# Swaps in a minibinder against endoribonuclease YbeY from Cyanobacteriota

Target: MVSAELQVDLAVQDHFWSRDSACFVAGQEPPGNPISDDTWRHWFQIWLTALQSDLPPRETYELSLRFTDDAEIRRLNAQYRQKDQPTDVLAFAALEVEYPKVAFSGDPLYLGDIVISIETAQRQAQQQAHSLQQELAWLAAHALLHLLGWDHPDQVSLVRMVEKQAVLLQTVGIPITYDEMDYAPEEDANCNFSVPSSEGSLNRSVVERDEDV

Starting binder: MKRIIAEYDFHLPADEKKELWDRILAIIDKYDSPEYQLRIRASLLKDSNGEASAYVVNITVYRL

All structures and outcomes here are computed predictions, with no experimental test behind them.

## Trial 1: S43V and L44A

The binder swaps S43V and L44A score below the starting design, which remains the template (the running best). In the binder's second strand, S43 lies against target F92, A93 and A94, while L44 touches target E96 and forms a backbone hydrogen bond with A93. The variant cannot be placed reliably, leaving the cause open.

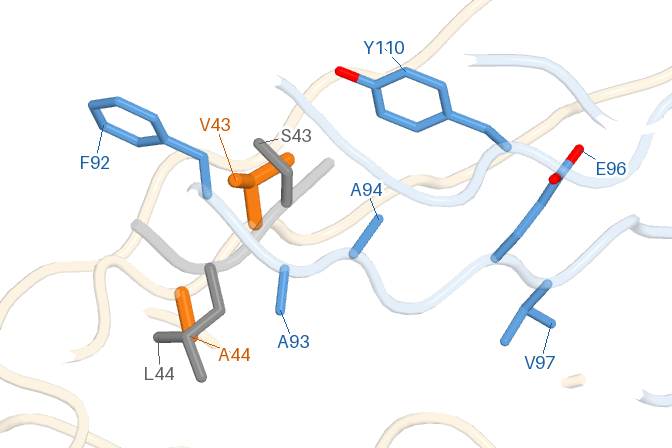
S43V and L44A near target F92, A93 and E96, with old side chains gray, new ones orange and target residues blue. Dashes in these pictures mark polar contacts in a single prediction; a bond that most other predictions lack is treated as absent in the text.

## Trial 2: L44I and K46L

With L44I and K46L, predicted binding is weaker, and no dependable complex emerges. Binder K46 extends the backbone pairing to target A91, forms a salt bridge with E96 and hydrogen-bonds to the backbone of H146. Leucine cannot supply those polar side-chain interactions, a plausible but unisolated cause.

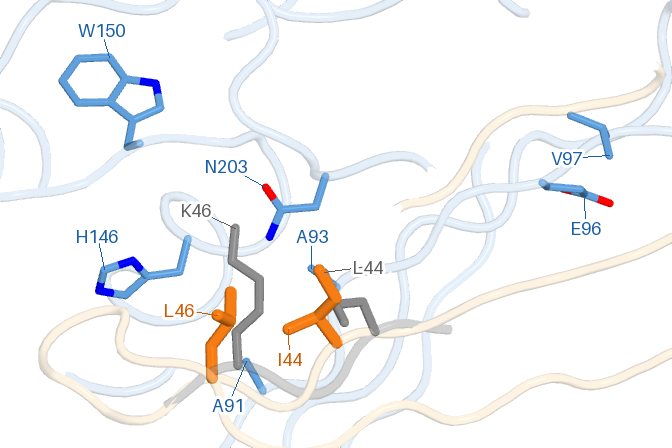
L44I and K46L beside target A91, A93, E96 and H146.

## Trial 3: S48H and S53Y

Together, S48H and S53Y score far above the template and replace it. In the binder's loop, S48 hydrogen-bonds to target D88 and, through its backbone, to H142, H146 and H152. Histidine keeps these bonds, adds another to H142 and nestles against D88, V89 and H142, so its polar ring seems to fill space while preserving the bonding. Binder Y53, in the third strand, contacts target R81 as the serine does.

The binder also moves: its H11 reaches target Y80 and its W21 reaches E98 and P100, while its Y8 and D9 leave target V97 and E98. Neither swap can take sole credit.

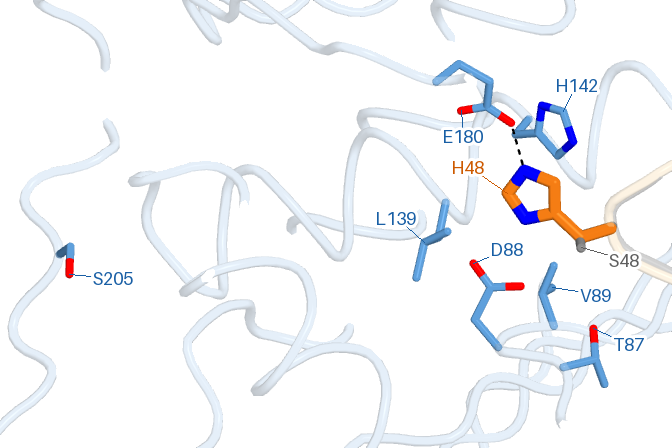
S48H among target D88, V89 and H142.

## Trial 4: I40F and H48E

Combining I40F with H48E is predicted to be highly deleterious. Binder I40, in the second strand, rests against target Y99 and F104, where phenylalanine may be too bulky. Glutamate at 48 would bring a negative charge near target D88. Both explanations are tentative because the variant's position is uncertain.

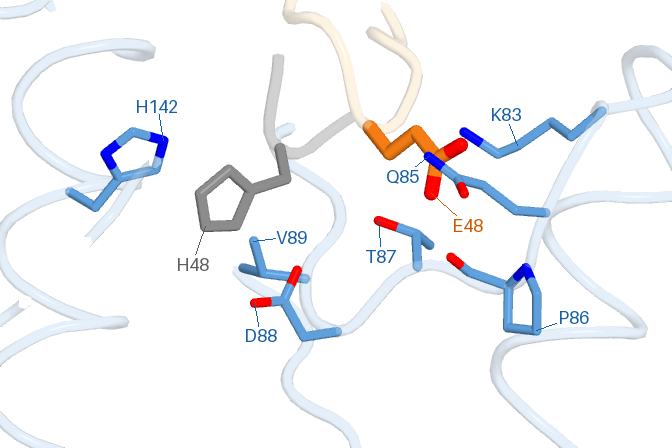
H48E overlaid on the template's pose, near target D88, V89 and H142.

## Trial 5: I28M and H48K

I28M plus H48K gives a much poorer predicted binder, with no trustworthy docking. Binder I28, in the helix, has no consistent target contact, so suspicion falls on losing H48, although methionine could disturb the fold. Lysine might complement target D88 in charge, but it lacks histidine's compact ring.

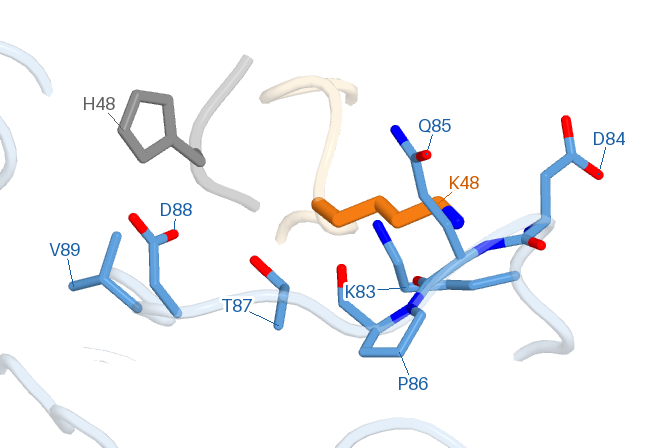
H48K superimposed on the template's pose, near target T87, D88 and V89.

## Trial 6: S43Y and A54F

The S43Y and A54F variant scores far below the template. Both swaps put large rings where small binder side chains meet the target: S43 against F92, A93 and A94, and third-strand A54 against Y80. Crowding is a reasonable guess, though there is no reliable complex to inspect.

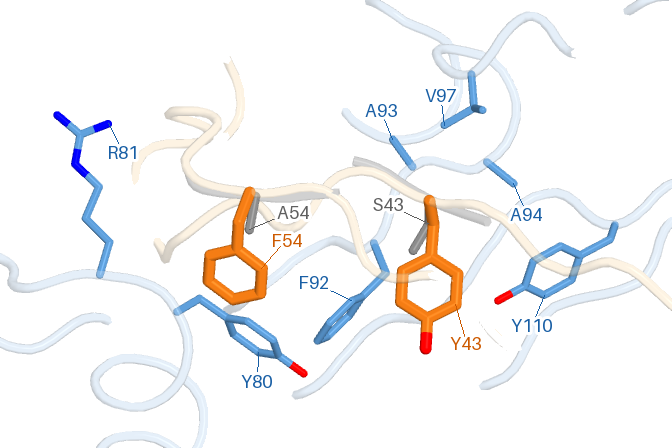
S43Y and A54F laid onto the template's pose, near target Y80, F92 and A94.

## Trial 7: L44V and H48Y

Predicted binding is much weaker with L44V and H48Y, and the arrangement is unresolved. Valine shortens the binder side chain beside target E96. Tyrosine keeps a ring at 48 but is longer and lacks the nitrogens histidine can offer target D88 and H142. Either swap could be responsible.

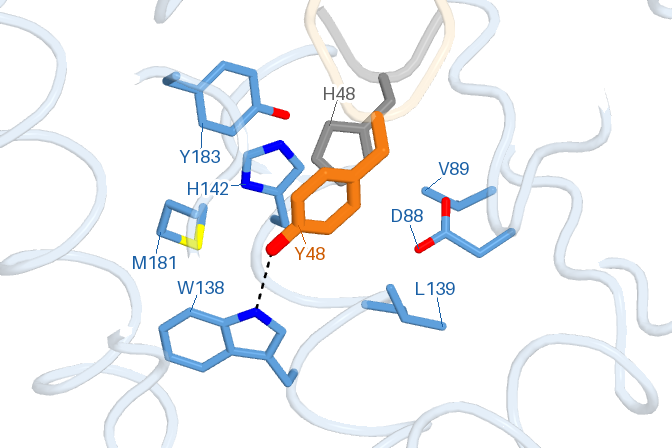
H48Y near target D88, V89 and H142.

## Trial 8: H11W and L44I

The pair H11W and L44I is predicted to be neutral, so the template stays. In the binder's first strand, tryptophan touches target Y80 just as histidine does. Binder I44 retains the backbone bond to target A93 and leans on that residue instead of E96, while binder A42 loses target Y99. This tolerance of isoleucine hints that K46L is the problem in trial 2, though the templates differ.

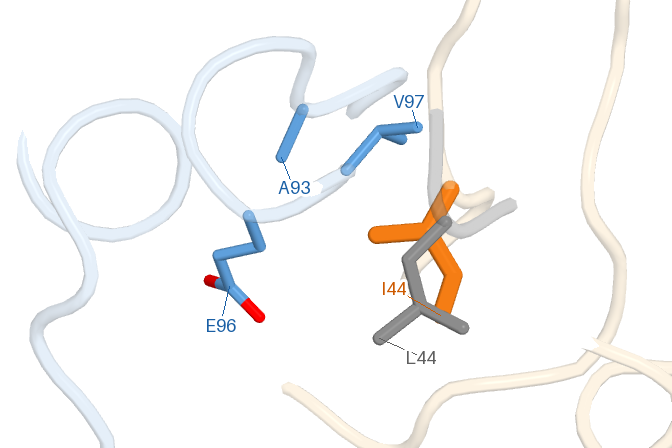
L44I beside target A93, E96 and V97.

## Trial 9: R41Y

On its own, R41Y is predicted to be very harmful. Binder R41, in the second strand, forms a salt bridge with target E62 and lies along Y110. Tyrosine offers bulk without charge, and the variant has no convincing binding mode, suggesting that the salt bridge matters.

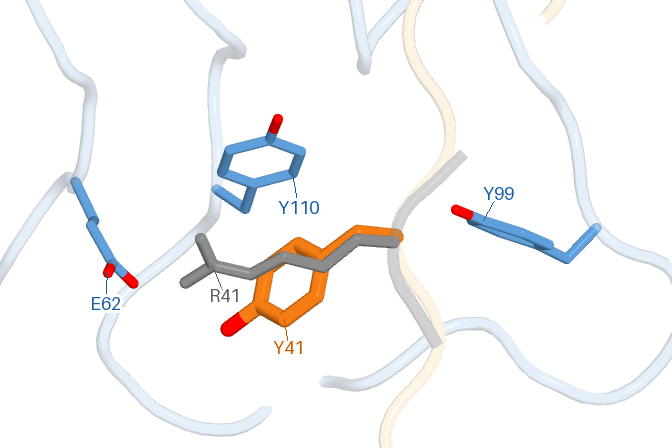
R41Y overlaid on the template's pose, beside target E62 and Y110.

## Trial 10: L44R and H48Y

L44R with H48Y makes a far poorer predicted binder, whose placement is unclear. Arginine at binder 44 could in principle pair with target E96, but any benefit is hidden here. Tyrosine again removes the histidine that bonds to target D88 and H142, making it a suspect shared with trial 7.

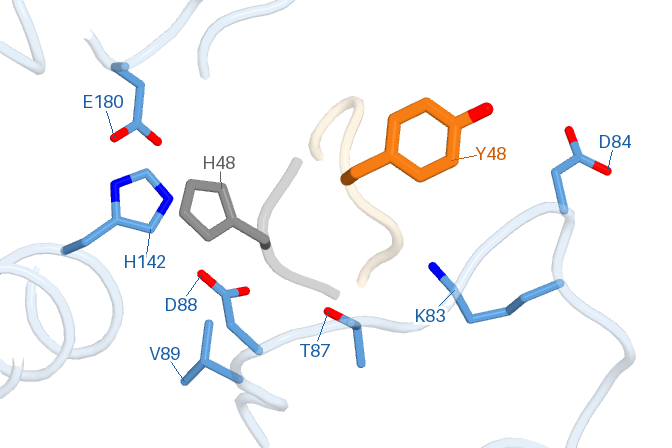
H48Y laid onto the template's pose, near target D88, V89 and H142.

## Trial 11: R41D

R41D alone scores far below the template and yields no reliable complex. Aspartate is short and carries the same charge as target E62. Taken with R41Y, this suggests that binder position 41 needs a long, positive side chain that reaches E62 and covers Y110.

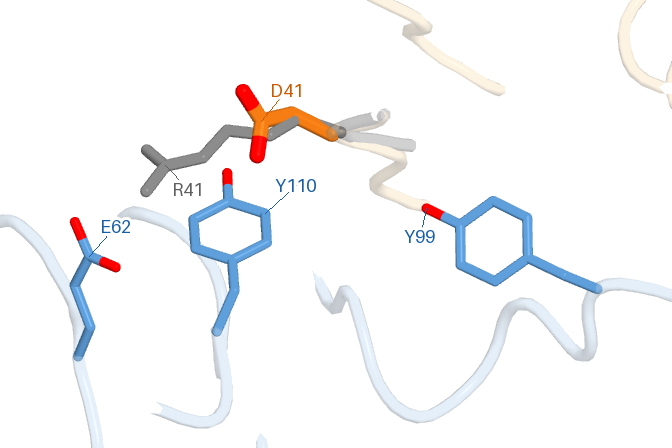
R41D superimposed on the template's pose, near target E62 and Y110.

## Trial 12: L25K

L25K is predicted to be beneficial and joins the template. In the binder's helix, L25 rests against target P100, whereas lysine only grazes Y99. The binder resettles, gaining a backbone hydrogen bond from its G50 to target H146, while its I40 and A42 lose target F104 and Y99, respectively. Lysine may suit this acidic stretch of the target, but the contacts do not clearly explain the gain.

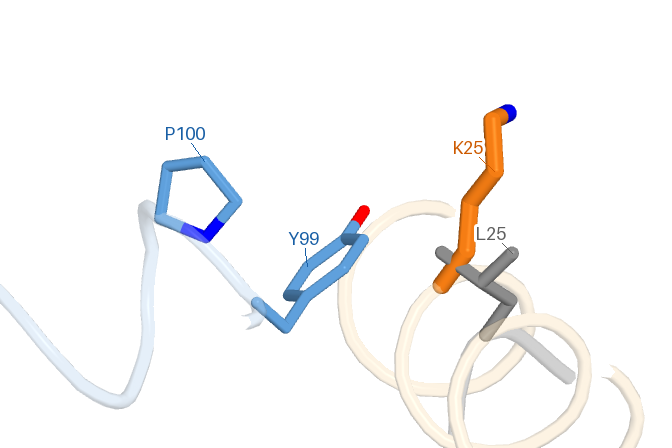
L25K next to target Y99 and P100.

## Trial 13: Y53F and Y55E

Predicted binding becomes much weaker with Y53F and Y55E, both in the third strand. In this template, binder Y53 hydrogen-bonds to target R81. Phenylalanine loses that bond, although it touches Y80, R81 and L90. Binder Y55 covers target V97, while glutamate merely brushes V97 and Y99, and the complex rearranges. The missing hydroxyl, the lost hydrophobic cover or both may be responsible.

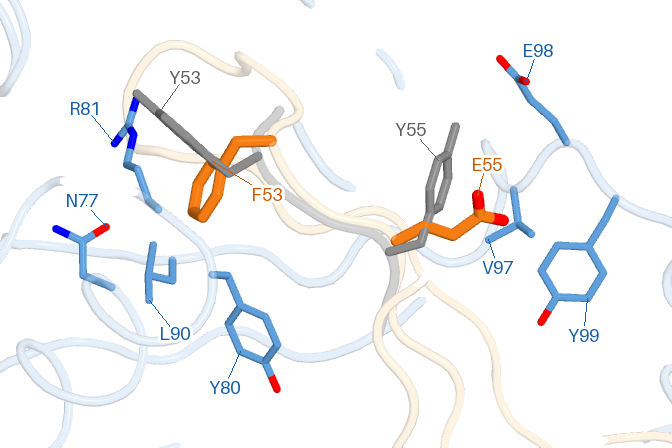
Y53F and Y55E near target Y80, R81, L90 and V97.

## Trial 14: L44E

The single swap L44E is predicted to be strongly deleterious. Binder L44 sits against target E96, so glutamate would put like charges together beside the backbone bond to A93. Repulsion is plausible, though the variant's docking is too uncertain to confirm it.

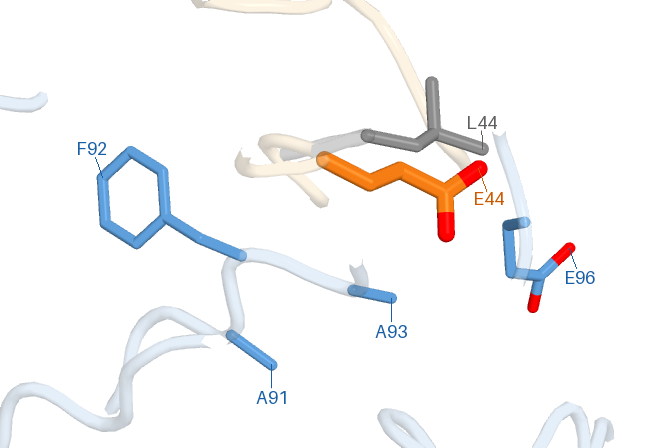
L44E overlaid on the template's pose, near target A93 and E96.

## Trial 15: H11N and K17A

H11N and K17A together score well below the template, a large drop. Asparagine at binder 11 still touches target Y80, but alanine at helix position 17 gives up lysine's salt bridge with target E98. As the binder moves, its I40 and A42 reach target Y99 and its G50 loses the bond to H146. The lost salt bridge is a likely contributor, though it is not tested separately.

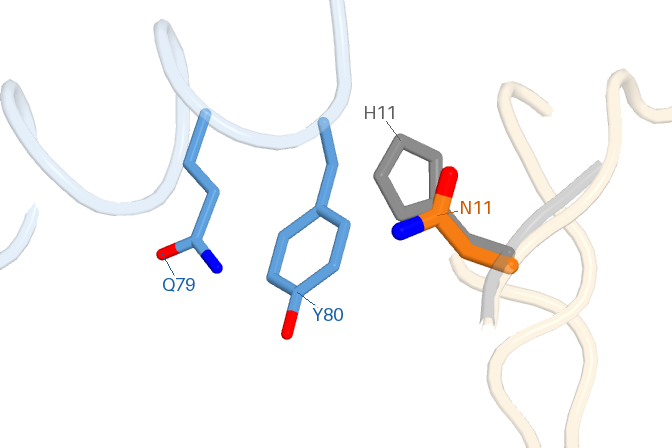
H11N beside target Q79 and Y80.

## Trial 16: A42P and E51D

A42P with E51D gives a better predicted binder, and both swaps enter the template. In the second strand, binder A42 touches target V97, while proline's nonpolar ring reaches both V97 and Y99. Neither acidic residue at loop position 51 holds a lasting target contact.

The binder repositions so that its helix residues I24, K25 and I28 meet target P100. Its S43, K46 and G50 lose some contact with target A93, E96 and H146, respectively. Better hydrophobic packing may explain the gain, but proline's share is not isolated.

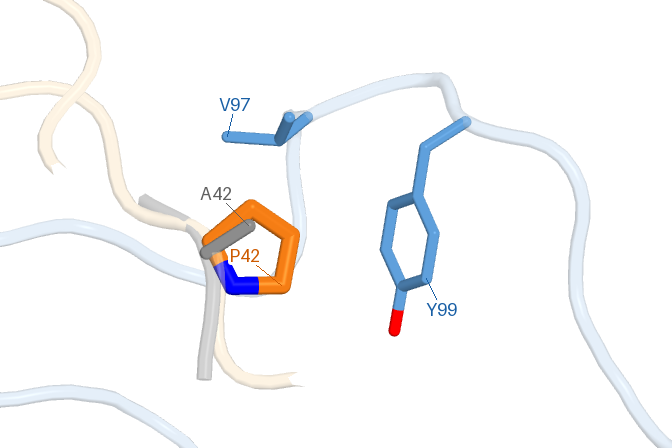
A42P near target V97 and Y99, with the old binder laid onto the new pose.

## Trial 17: L12W and L44E

With L12W and L44E, predicted binding is far weaker and no credible complex forms. Binder L12, in the first strand, has no regular target contact. Glutamate at 44 would again face target E96 and, given trial 14, could explain the drop without any effect from tryptophan.

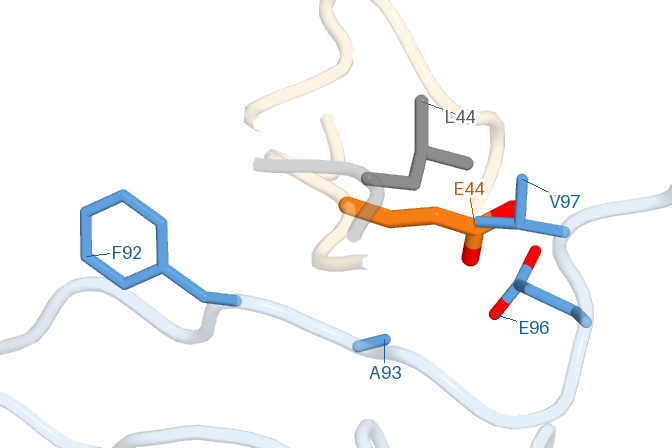
L44E superimposed on the template's pose, near target A93, E96 and V97.

## The best design and what the target favors

The best design comes from trial 16 and carries L25K, A42P, S48H, E51D and S53Y. It scores far above the starting binder and has a confidently predicted interface.

Final sequence: MKRIIAEYDFHLPADEKKELWDRIKAIIDKYDSPEYQLRIRPSLLKDHNGDAYAYVVNITVYRL

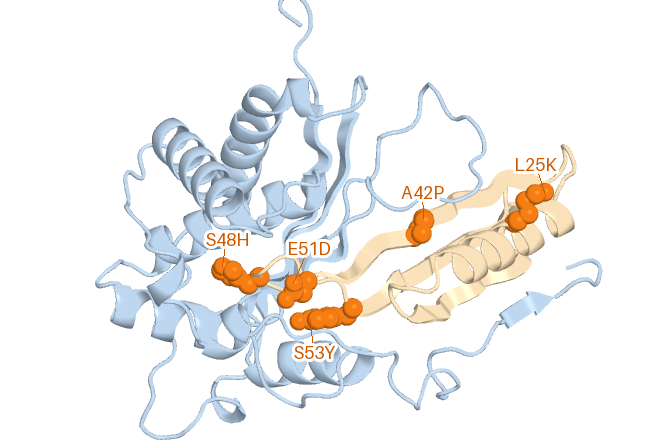
The whole final complex, with the target pale blue, the binder pale orange and side chains that differ from the start as orange spheres.

The predictions favor a binder strand whose residues 44 and 46 pair through their backbones with target A93 and A91. Along it, they favor arginine at 41 for target E62 and Y110, leucine or perhaps isoleucine at 44, and lysine at 46 for target E96. In the loop, binder D47 pairs with target R81, and histidine is the preferred residue tried at 48, between target D88, V89 and H142.

Hydrophobic cover completes the modelled interface. Binder L45 and V56 lie against target Y80 and F92, binder P42 and Y55 cover V97, and the helix meets Y99 and P100 through W21 and its neighbors. Tyrosine at binder 53 offers target R81 both a ring and a hydrogen bond.

The clearest things to avoid, according to the predictions, are tyrosine or aspartate at binder 41 and glutamate at 44. Paired swaps give less certain warnings against replacing binder H48, removing the charge at 17 or 46, enlarging 43 and 54, and giving up the tyrosines at 53 and 55.